# Mutational analysis of a nanobody designed against an XRE-family regulator

A glutamate on a helix stood out as the acidic side chain in a site otherwise made of nonpolar, neutral polar and basic residues. The site belonged to the target, a transcriptional regulator with an XRE-family helix-turn-helix domain from Xanthomonadales, and the binder was a nanobody (VHH). All structures and mutational effects described here came from computation, and none was measured in the laboratory.

Target sequence: MNQGELRVLASVSARNADDQTLRLCASEEEAIAVSLRLSGCHQTEIAKRMGISGAYLTMLKKGERTLTVKMARRLIEATGWNLVRQYRDLQSALRAAQGRPREMDRISYIASFSEAA

Starting nanobody sequence: QVQLVESGGGSVQAGGSLRLSCAASGSFNSIHLAGWFRQAPGKEREGVAALLPLFDRTYYANSVKGRFTVSLDNAKNTVYLQMNSLKPEDTALYYCAASTKLTIRPLRPSEYNYWGQGTQVTVSA

Computed backbone of the complex, before any changes:
Amino acid sequence: MNQGELRVLASVSARNADDQTLRLCASEEEAIAVSLRLSGCHQTEIAKRMGISGAYLTMLKKGERTLTVKMARRLIEATGWNLVRQYRDLQSALRAAQGRPREMDRISYIASFSEAA
Amino acid sequence: QVQLVESGGGSVQAGGSLRLSCAASGSFNSIHLAGWFRQAPGKEREGVAALLPLFDRTYYANSVKGRFTVSLDNAKNTVYLQMNSLKPEDTALYYCAASTKLTIRPLRPSEYNYWGQGTQVTVSA
Repeated sequence: MNQGELRVLASVSARNADDQTLRLCASEEEAIAVSLRLSGCHQTEIAKRMGISGAYLTMLKKGERTLTVKMARRLIEATGWNLVRQYRDLQSALRAAQGRPREMDRISYIASFSEAA
Repeated sequence: QVQLVESGGGSVQAGGSLRLSCAASGSFNSIHLAGWFRQAPGKEREGVAALLPLFDRTYYANSVKGRFTVSLDNAKNTVYLQMNSLKPEDTALYYCAASTKLTIRPLRPSEYNYWGQGTQVTVSA
């Protein structure tokens, strides 16, 4: 996700999930599913708010369709939670750390997760 | 704020089945962790099964894997423990527990801040 895409997601008024919830997400698909559950709304209502079918939302949850920046914004707006943006930010930070020869950046980042245990 | 009431305990012969229920009342929507614990006479309370509803994940003690299944009915705010292939070693007082906090150690009793009164399960040889 590039910087322009991050700014578009950031313009959505929504709540941040706490660090423990973010750390427990194993995939973007899981972040989608957890966002739906955090909303407290039925999946059919969220799909309606997003302007998509329930079947299409199910495909997003399964990873059978790409969650575009536009769809991510709609999901955040519909659920009221920033979790998919938070997850993408975390994955972007991890990719940047893995592409760097500085092992200390990666060690510090991993250590922040290990304190949750 | 959250009250937990267990039911479904009783006596059964080895190889039998029981289904425990834990009805929750109060502010259940804030519960992120639910679990079953057991305590046999003279032993410490041990984790049996746990569920993280937000993540649709379950956890089991090694001694019960494949025999016990934990589940949640959101409509009824009720947590179940299906206990199959019961053994005399499963005899214990079974407790339902819940927490408003997530954890990576869901079988640890210290992670739970709401507890039921317990229901007795007795498995005869």

Residues were numbered sequentially along each chain, not by an antibody scheme. In the starting model, the glutamate, target E30, formed a salt bridge with R57 in the binder's CDR2 loop. Binder L54 and F55, also in CDR2, and L102 in CDR3 made up the rest of the interface. Each variant was built on and compared with the baseline, meaning the best design up to that point.

## 1. H32F

Binder H32, in CDR1, had no persistent contact with the target. Replacing it with phenylalanine was predicted to weaken binding, and the starting design remained the baseline. The new ring did not engage the target either, so the contacts left the loss unexplained.

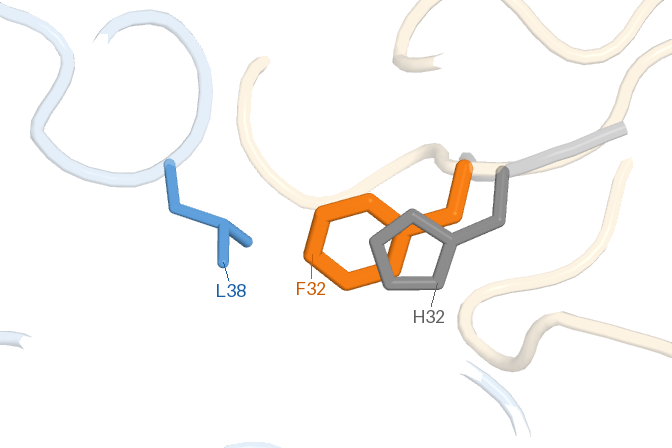
H32F near target L38, with the old side chain in gray, the new one in orange and the target in blue. The close-ups each come from a single predicted structure, whose polar contacts are dashed; the text follows the consensus of the predictions, so the two can differ.

## 2. I104D

Binder I104, in CDR3, only grazed target Q20 and L24. The aspartate variant outperformed the starting design in silico and became the baseline. D104 made the same marginal contacts, which offered no explanation. One possibility was that a charged side chain suited this peripheral position better than a hydrophobic one.

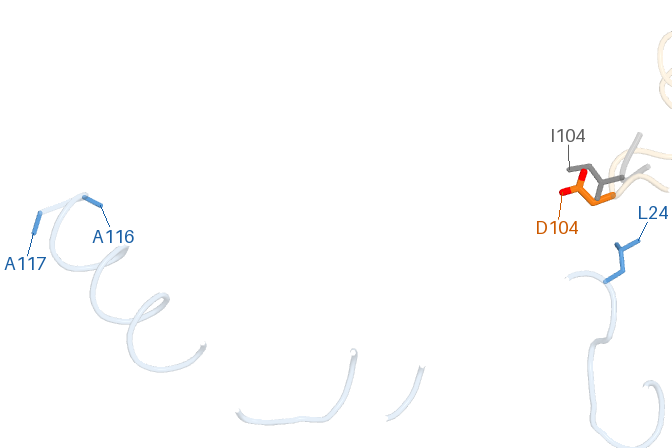
I104D with target L24, A116 and A117.

## 3. L54F

In the baseline, binder L54 rested against target V34, R37 and L38 and formed a backbone hydrogen bond to R37. Phenylalanine at this position was predicted to weaken binding greatly and was not kept. The variant could not be placed reliably on the target, so its contacts were unknown. A rigid aromatic ring may have been too bulky for a helical surface that accommodated leucine.

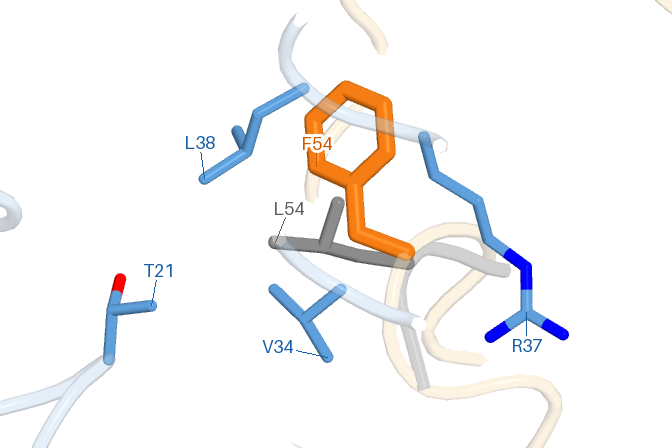
L54F with target T21, V34, R37 and L38.

## 4. F55L

The ring of binder F55 lay across target T21, L24, C25, E30 and V34. With leucine in its place, the variant underperformed by a wide margin in silico and was discarded. L55 still reached L24 and E30 but lost T21, C25 and V34. The broad face of phenylalanine probably spanned this patch in a way that a smaller, branched side chain could not, despite being hydrophobic too.

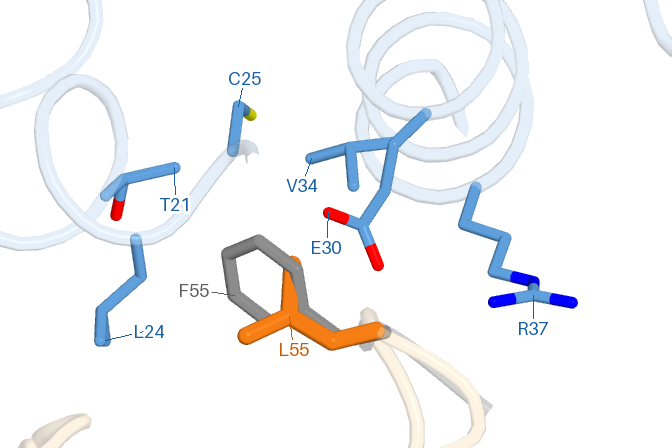
F55L with target T21, L24, C25, E30, V34 and R37.

## 5. D56E

Binder D56, in CDR2, made only glancing contact with target R37. Lengthening it to glutamate left predicted binding essentially unchanged, and D56 was retained. E56 lay against R37 and formed a salt bridge with it. The cost of desolvating the charges and ordering flexible side chains may have cancelled the benefit of the pairing.

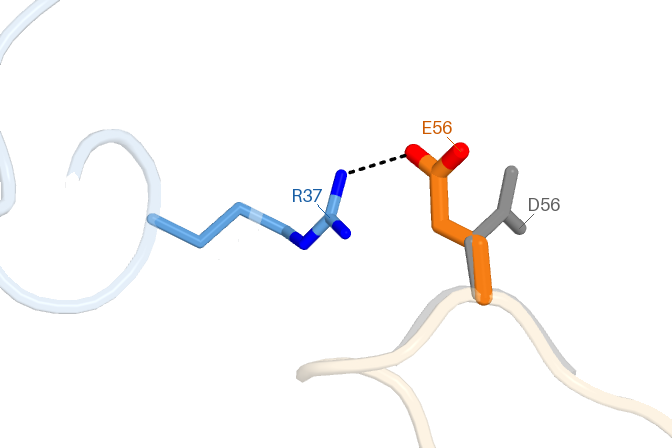
D56E beside target R37.

## 6. S110E

Binder S110, a CDR3 residue without stable target contacts, was changed to glutamate. The variant performed on a par with the baseline in silico and was not adopted. E110 also stayed clear of the target, which presumably left the added charge without a partner there.

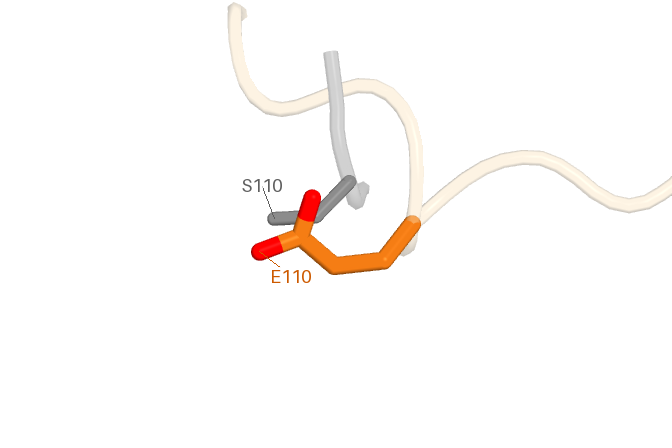
S110E, with no target residue close enough to be drawn.

## 7. L52Y/R57Y

Two CDR2 residues of the binder were changed to tyrosine. L52 had brushed target L24, while R57 had hydrogen-bonded to the L24 backbone and paired with target E30. Together the mutations were predicted to weaken binding severely, and neither was carried forward.

No dependable model of the complex emerged. Tyrosine could not supply the positive charge of arginine, which made the loss of the salt bridge a plausible cause. Added bulk at position 52 could also have contributed, and this variant did not separate the two effects.

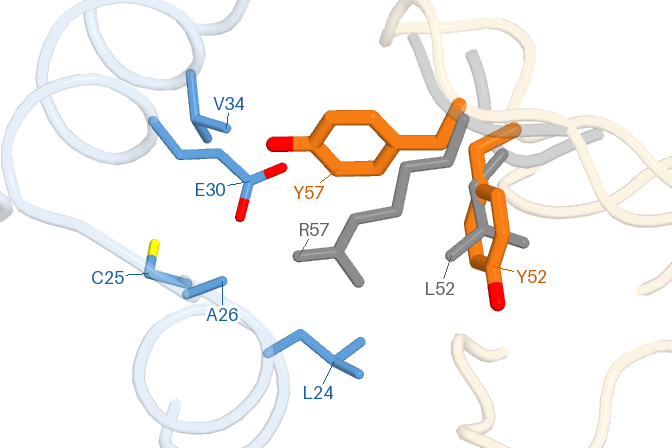
L52Y/R57Y laid onto the earlier design's pose, with target L24, C25, A26, E30 and V34.

## 8. I31K

Binder I31, in CDR1, made no lasting contact with the target. Its mutation to lysine was predicted to strengthen binding, and the baseline now carried I31K/I104D.

K31 settled against target L38, probably through the hydrocarbon part of its long side chain. Elsewhere, binder L102 gained a backbone hydrogen bond to target Q20 and lost its contact with T21. The benefit could therefore have come from the lysine's reach, from a small shift in how the nanobody sat, or from both.

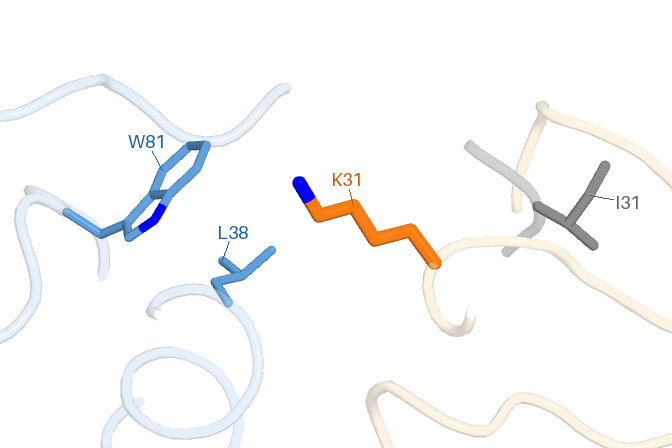
I31K with target L38 and W81, the old binder laid onto the new pose.

## 9. K31I/L102N

This variant returned binder K31, which touched target L38, to isoleucine. It also put asparagine in place of binder L102, which lay against target L24 and made the backbone hydrogen bond to Q20. Predicted binding stayed about the same, and the baseline was kept.

I31 lost the L38 contact. N102 stayed against L24 and hydrogen-bonded to target T21 instead of Q20. Because lysine had earlier been favored over isoleucine at position 31, the tie suggested that asparagine made up for the reversion, perhaps through its bond to T21.

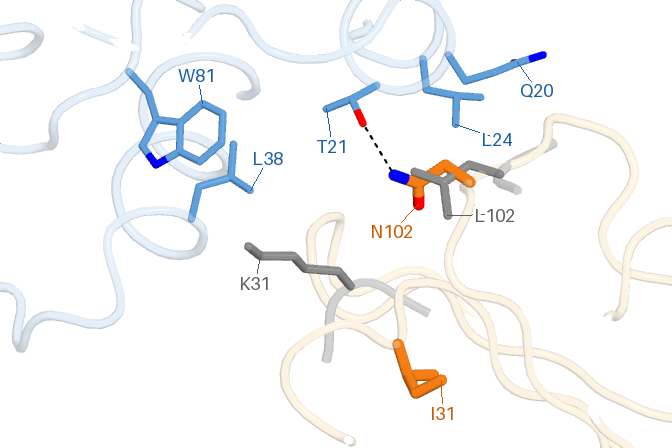
K31I/L102N with target Q20, T21, L24, L38 and W81.

## 10. L54Y/D104E

Tyrosine replaced binder L54, which contacted target V34, R37 and L38, and glutamate replaced binder D104, which skimmed target L24. The variant heavily underperformed the baseline in silico, and both mutations were dropped.

Y54 kept the backbone hydrogen bond to R37 and the contacts with R37 and L38, but lost V34, while E104 leaned on L24. Binder K31 left L38, and binder L102 exchanged its Q20 hydrogen bond for contact with T21. Given the result for L54F, an aromatic ring at position 54 was the likelier cause, although D104E was not tested alone.

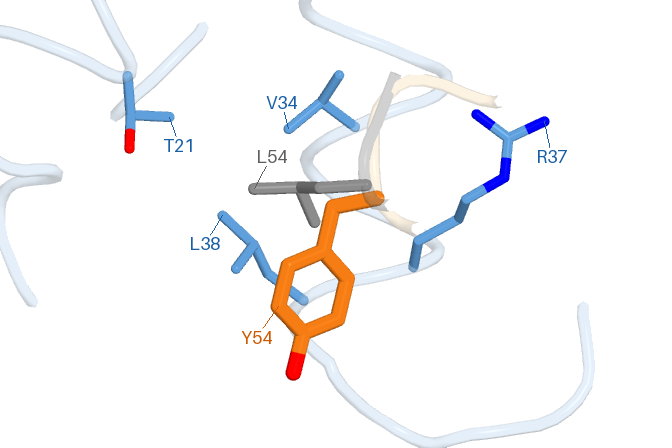
L54Y with target T21, V34, R37 and L38.

## 11. R57V

Binder R57, which linked the backbone of target L24 with the carboxylate of E30, was mutated on its own to valine. The change was predicted to weaken binding sharply, so arginine stayed. The modelling gave no reliable placement for this variant. A short, nonpolar side chain could provide neither the hydrogen bond nor the salt bridge. The result therefore pointed to R57 as an anchor, consistent with L52Y/R57Y.

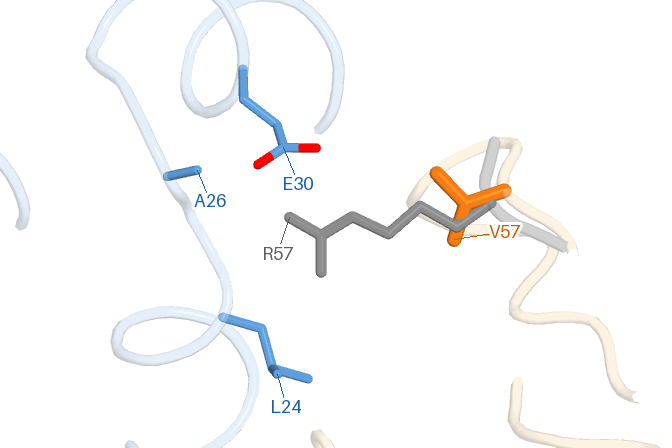
R57V with target L24, A26 and E30.

## 12. T100S

Binder T100, in CDR3, did not consistently touch the target. The serine variant roughly matched the baseline in silico and was set aside. S100 likewise made no stable contact, suggesting that the removed methyl group mattered little to the interface.

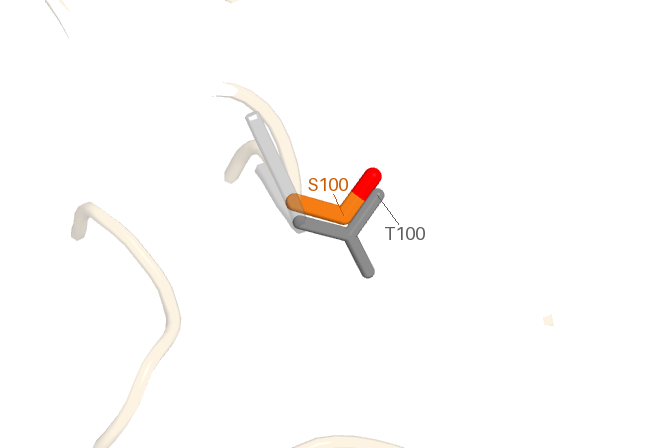
T100S, with no target residue near enough to appear.

## 13. S30F/L102V

Binder S30, a CDR1 residue with no sustained target contact, became phenylalanine. Binder L102, which touched target L24 and made a backbone hydrogen bond to Q20, became valine. This variant outperformed the baseline in silico and replaced it, adding both mutations to I31K/I104D.

F30 did not engage the target. V102 lacked the hydrogen bond but nestled against Q20, T21 and L24. Meanwhile, binder K31 lost contact with target L38, and binder L54 with target V34. A closer fit of the compact valine against the helix was a reasonable explanation, but this comparison alone could not assign the gain to either mutation.

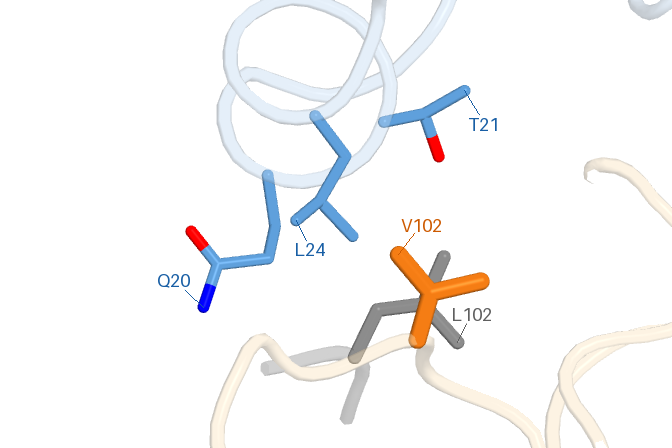
L102V with target Q20, T21 and L24.

## 14. V102L

Binder V102, in contact with target Q20, T21 and L24, was returned to leucine while F30 stayed in place. The reversion was predicted to weaken binding, and the baseline kept valine. L102 touched T21 and L24 but not Q20. This isolated a contribution from valine, whose branching close to the backbone probably suited the helix surface better. Whether F30 added anything remained unresolved.

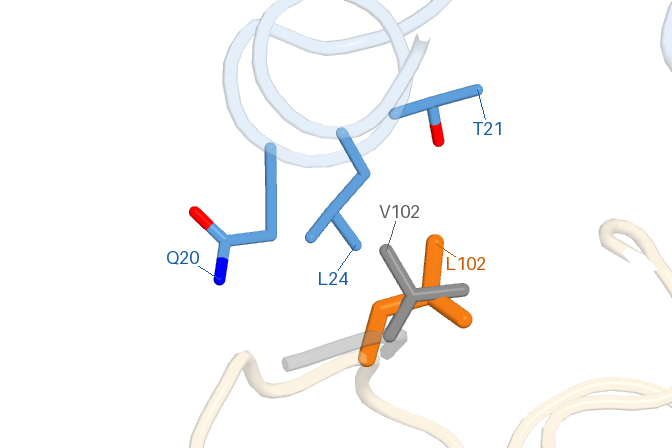
V102L with target Q20, T21 and L24.

## 15. D56V

Binder D56, still in faint contact with target R37, was changed to valine. The mutation had no appreciable effect on predicted binding and was not retained. V56 rested against R37 without any charge pairing. Aspartate, glutamate and valine thus fared similarly, suggesting that closer contact with R37 from this position offered little net benefit.

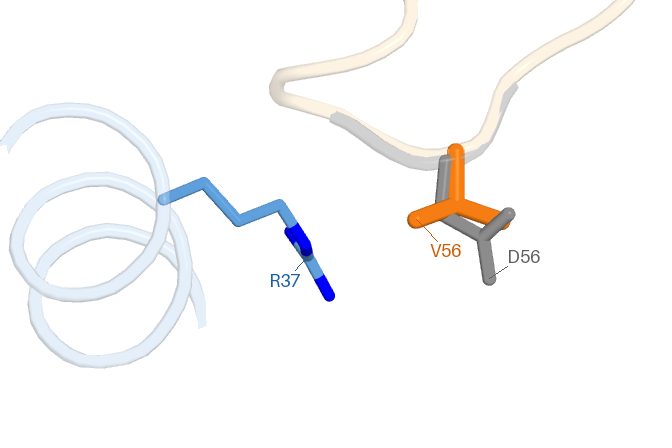
D56V beside target R37.

## The best design and what the target favored

The best design was variant 13, which carried S30F/I31K/L102V/I104D. It far outperformed the starting nanobody in silico, and its interface was modelled with confidence.

Final nanobody sequence: QVQLVESGGGSVQAGGSLRLSCAASGSFNFKHLAGWFRQAPGKEREGVAALLPLFDRTYYANSVKGRFTVSLDNAKNTVYLQMNSLKPEDTALYYCAASTKVTDRPLRPSEYNYWGQGTQVTVSA

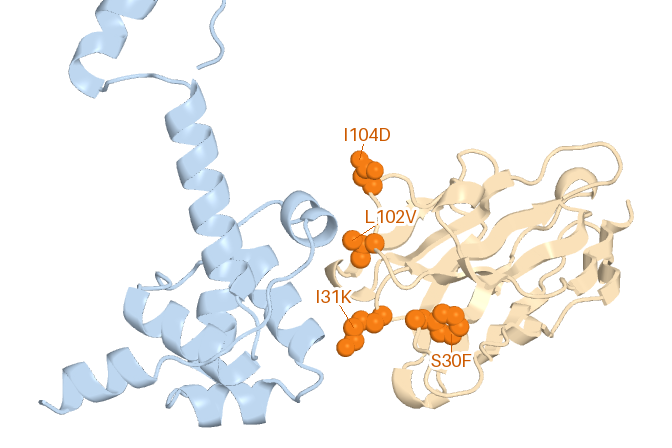
The whole final complex, with the target in pale blue, the binder in pale orange and the side chains that differ from the start as orange spheres.

The predictions favored an interface carried by binder positions 54, 55 and 57 in CDR2 and position 102 in CDR3. Position 54 suited an aliphatic leucine against target R37 and L38, with a backbone hydrogen bond to R37. Position 55 suited a broad aromatic ring spanning target T21, L24, C25, E30 and V34. Position 57 suited a long, positively charged arginine that reached both target E30 and the L24 backbone. At position 102, compact valine against target Q20, T21 and L24 was preferred to leucine, and asparagine appeared to be tolerated.

Around this core, the predictions favored lysine at binder position 31 and aspartate at 104 over isoleucine, although neither held a firm target contact in the final model. The changes tried at binder positions 56, 100 and 110 made little difference, even when one added a salt bridge. The changes predicted to be worth avoiding were phenylalanine at 32 and, above all, an aromatic ring at 54, a smaller side chain at 55 and removal of the arginine at 57.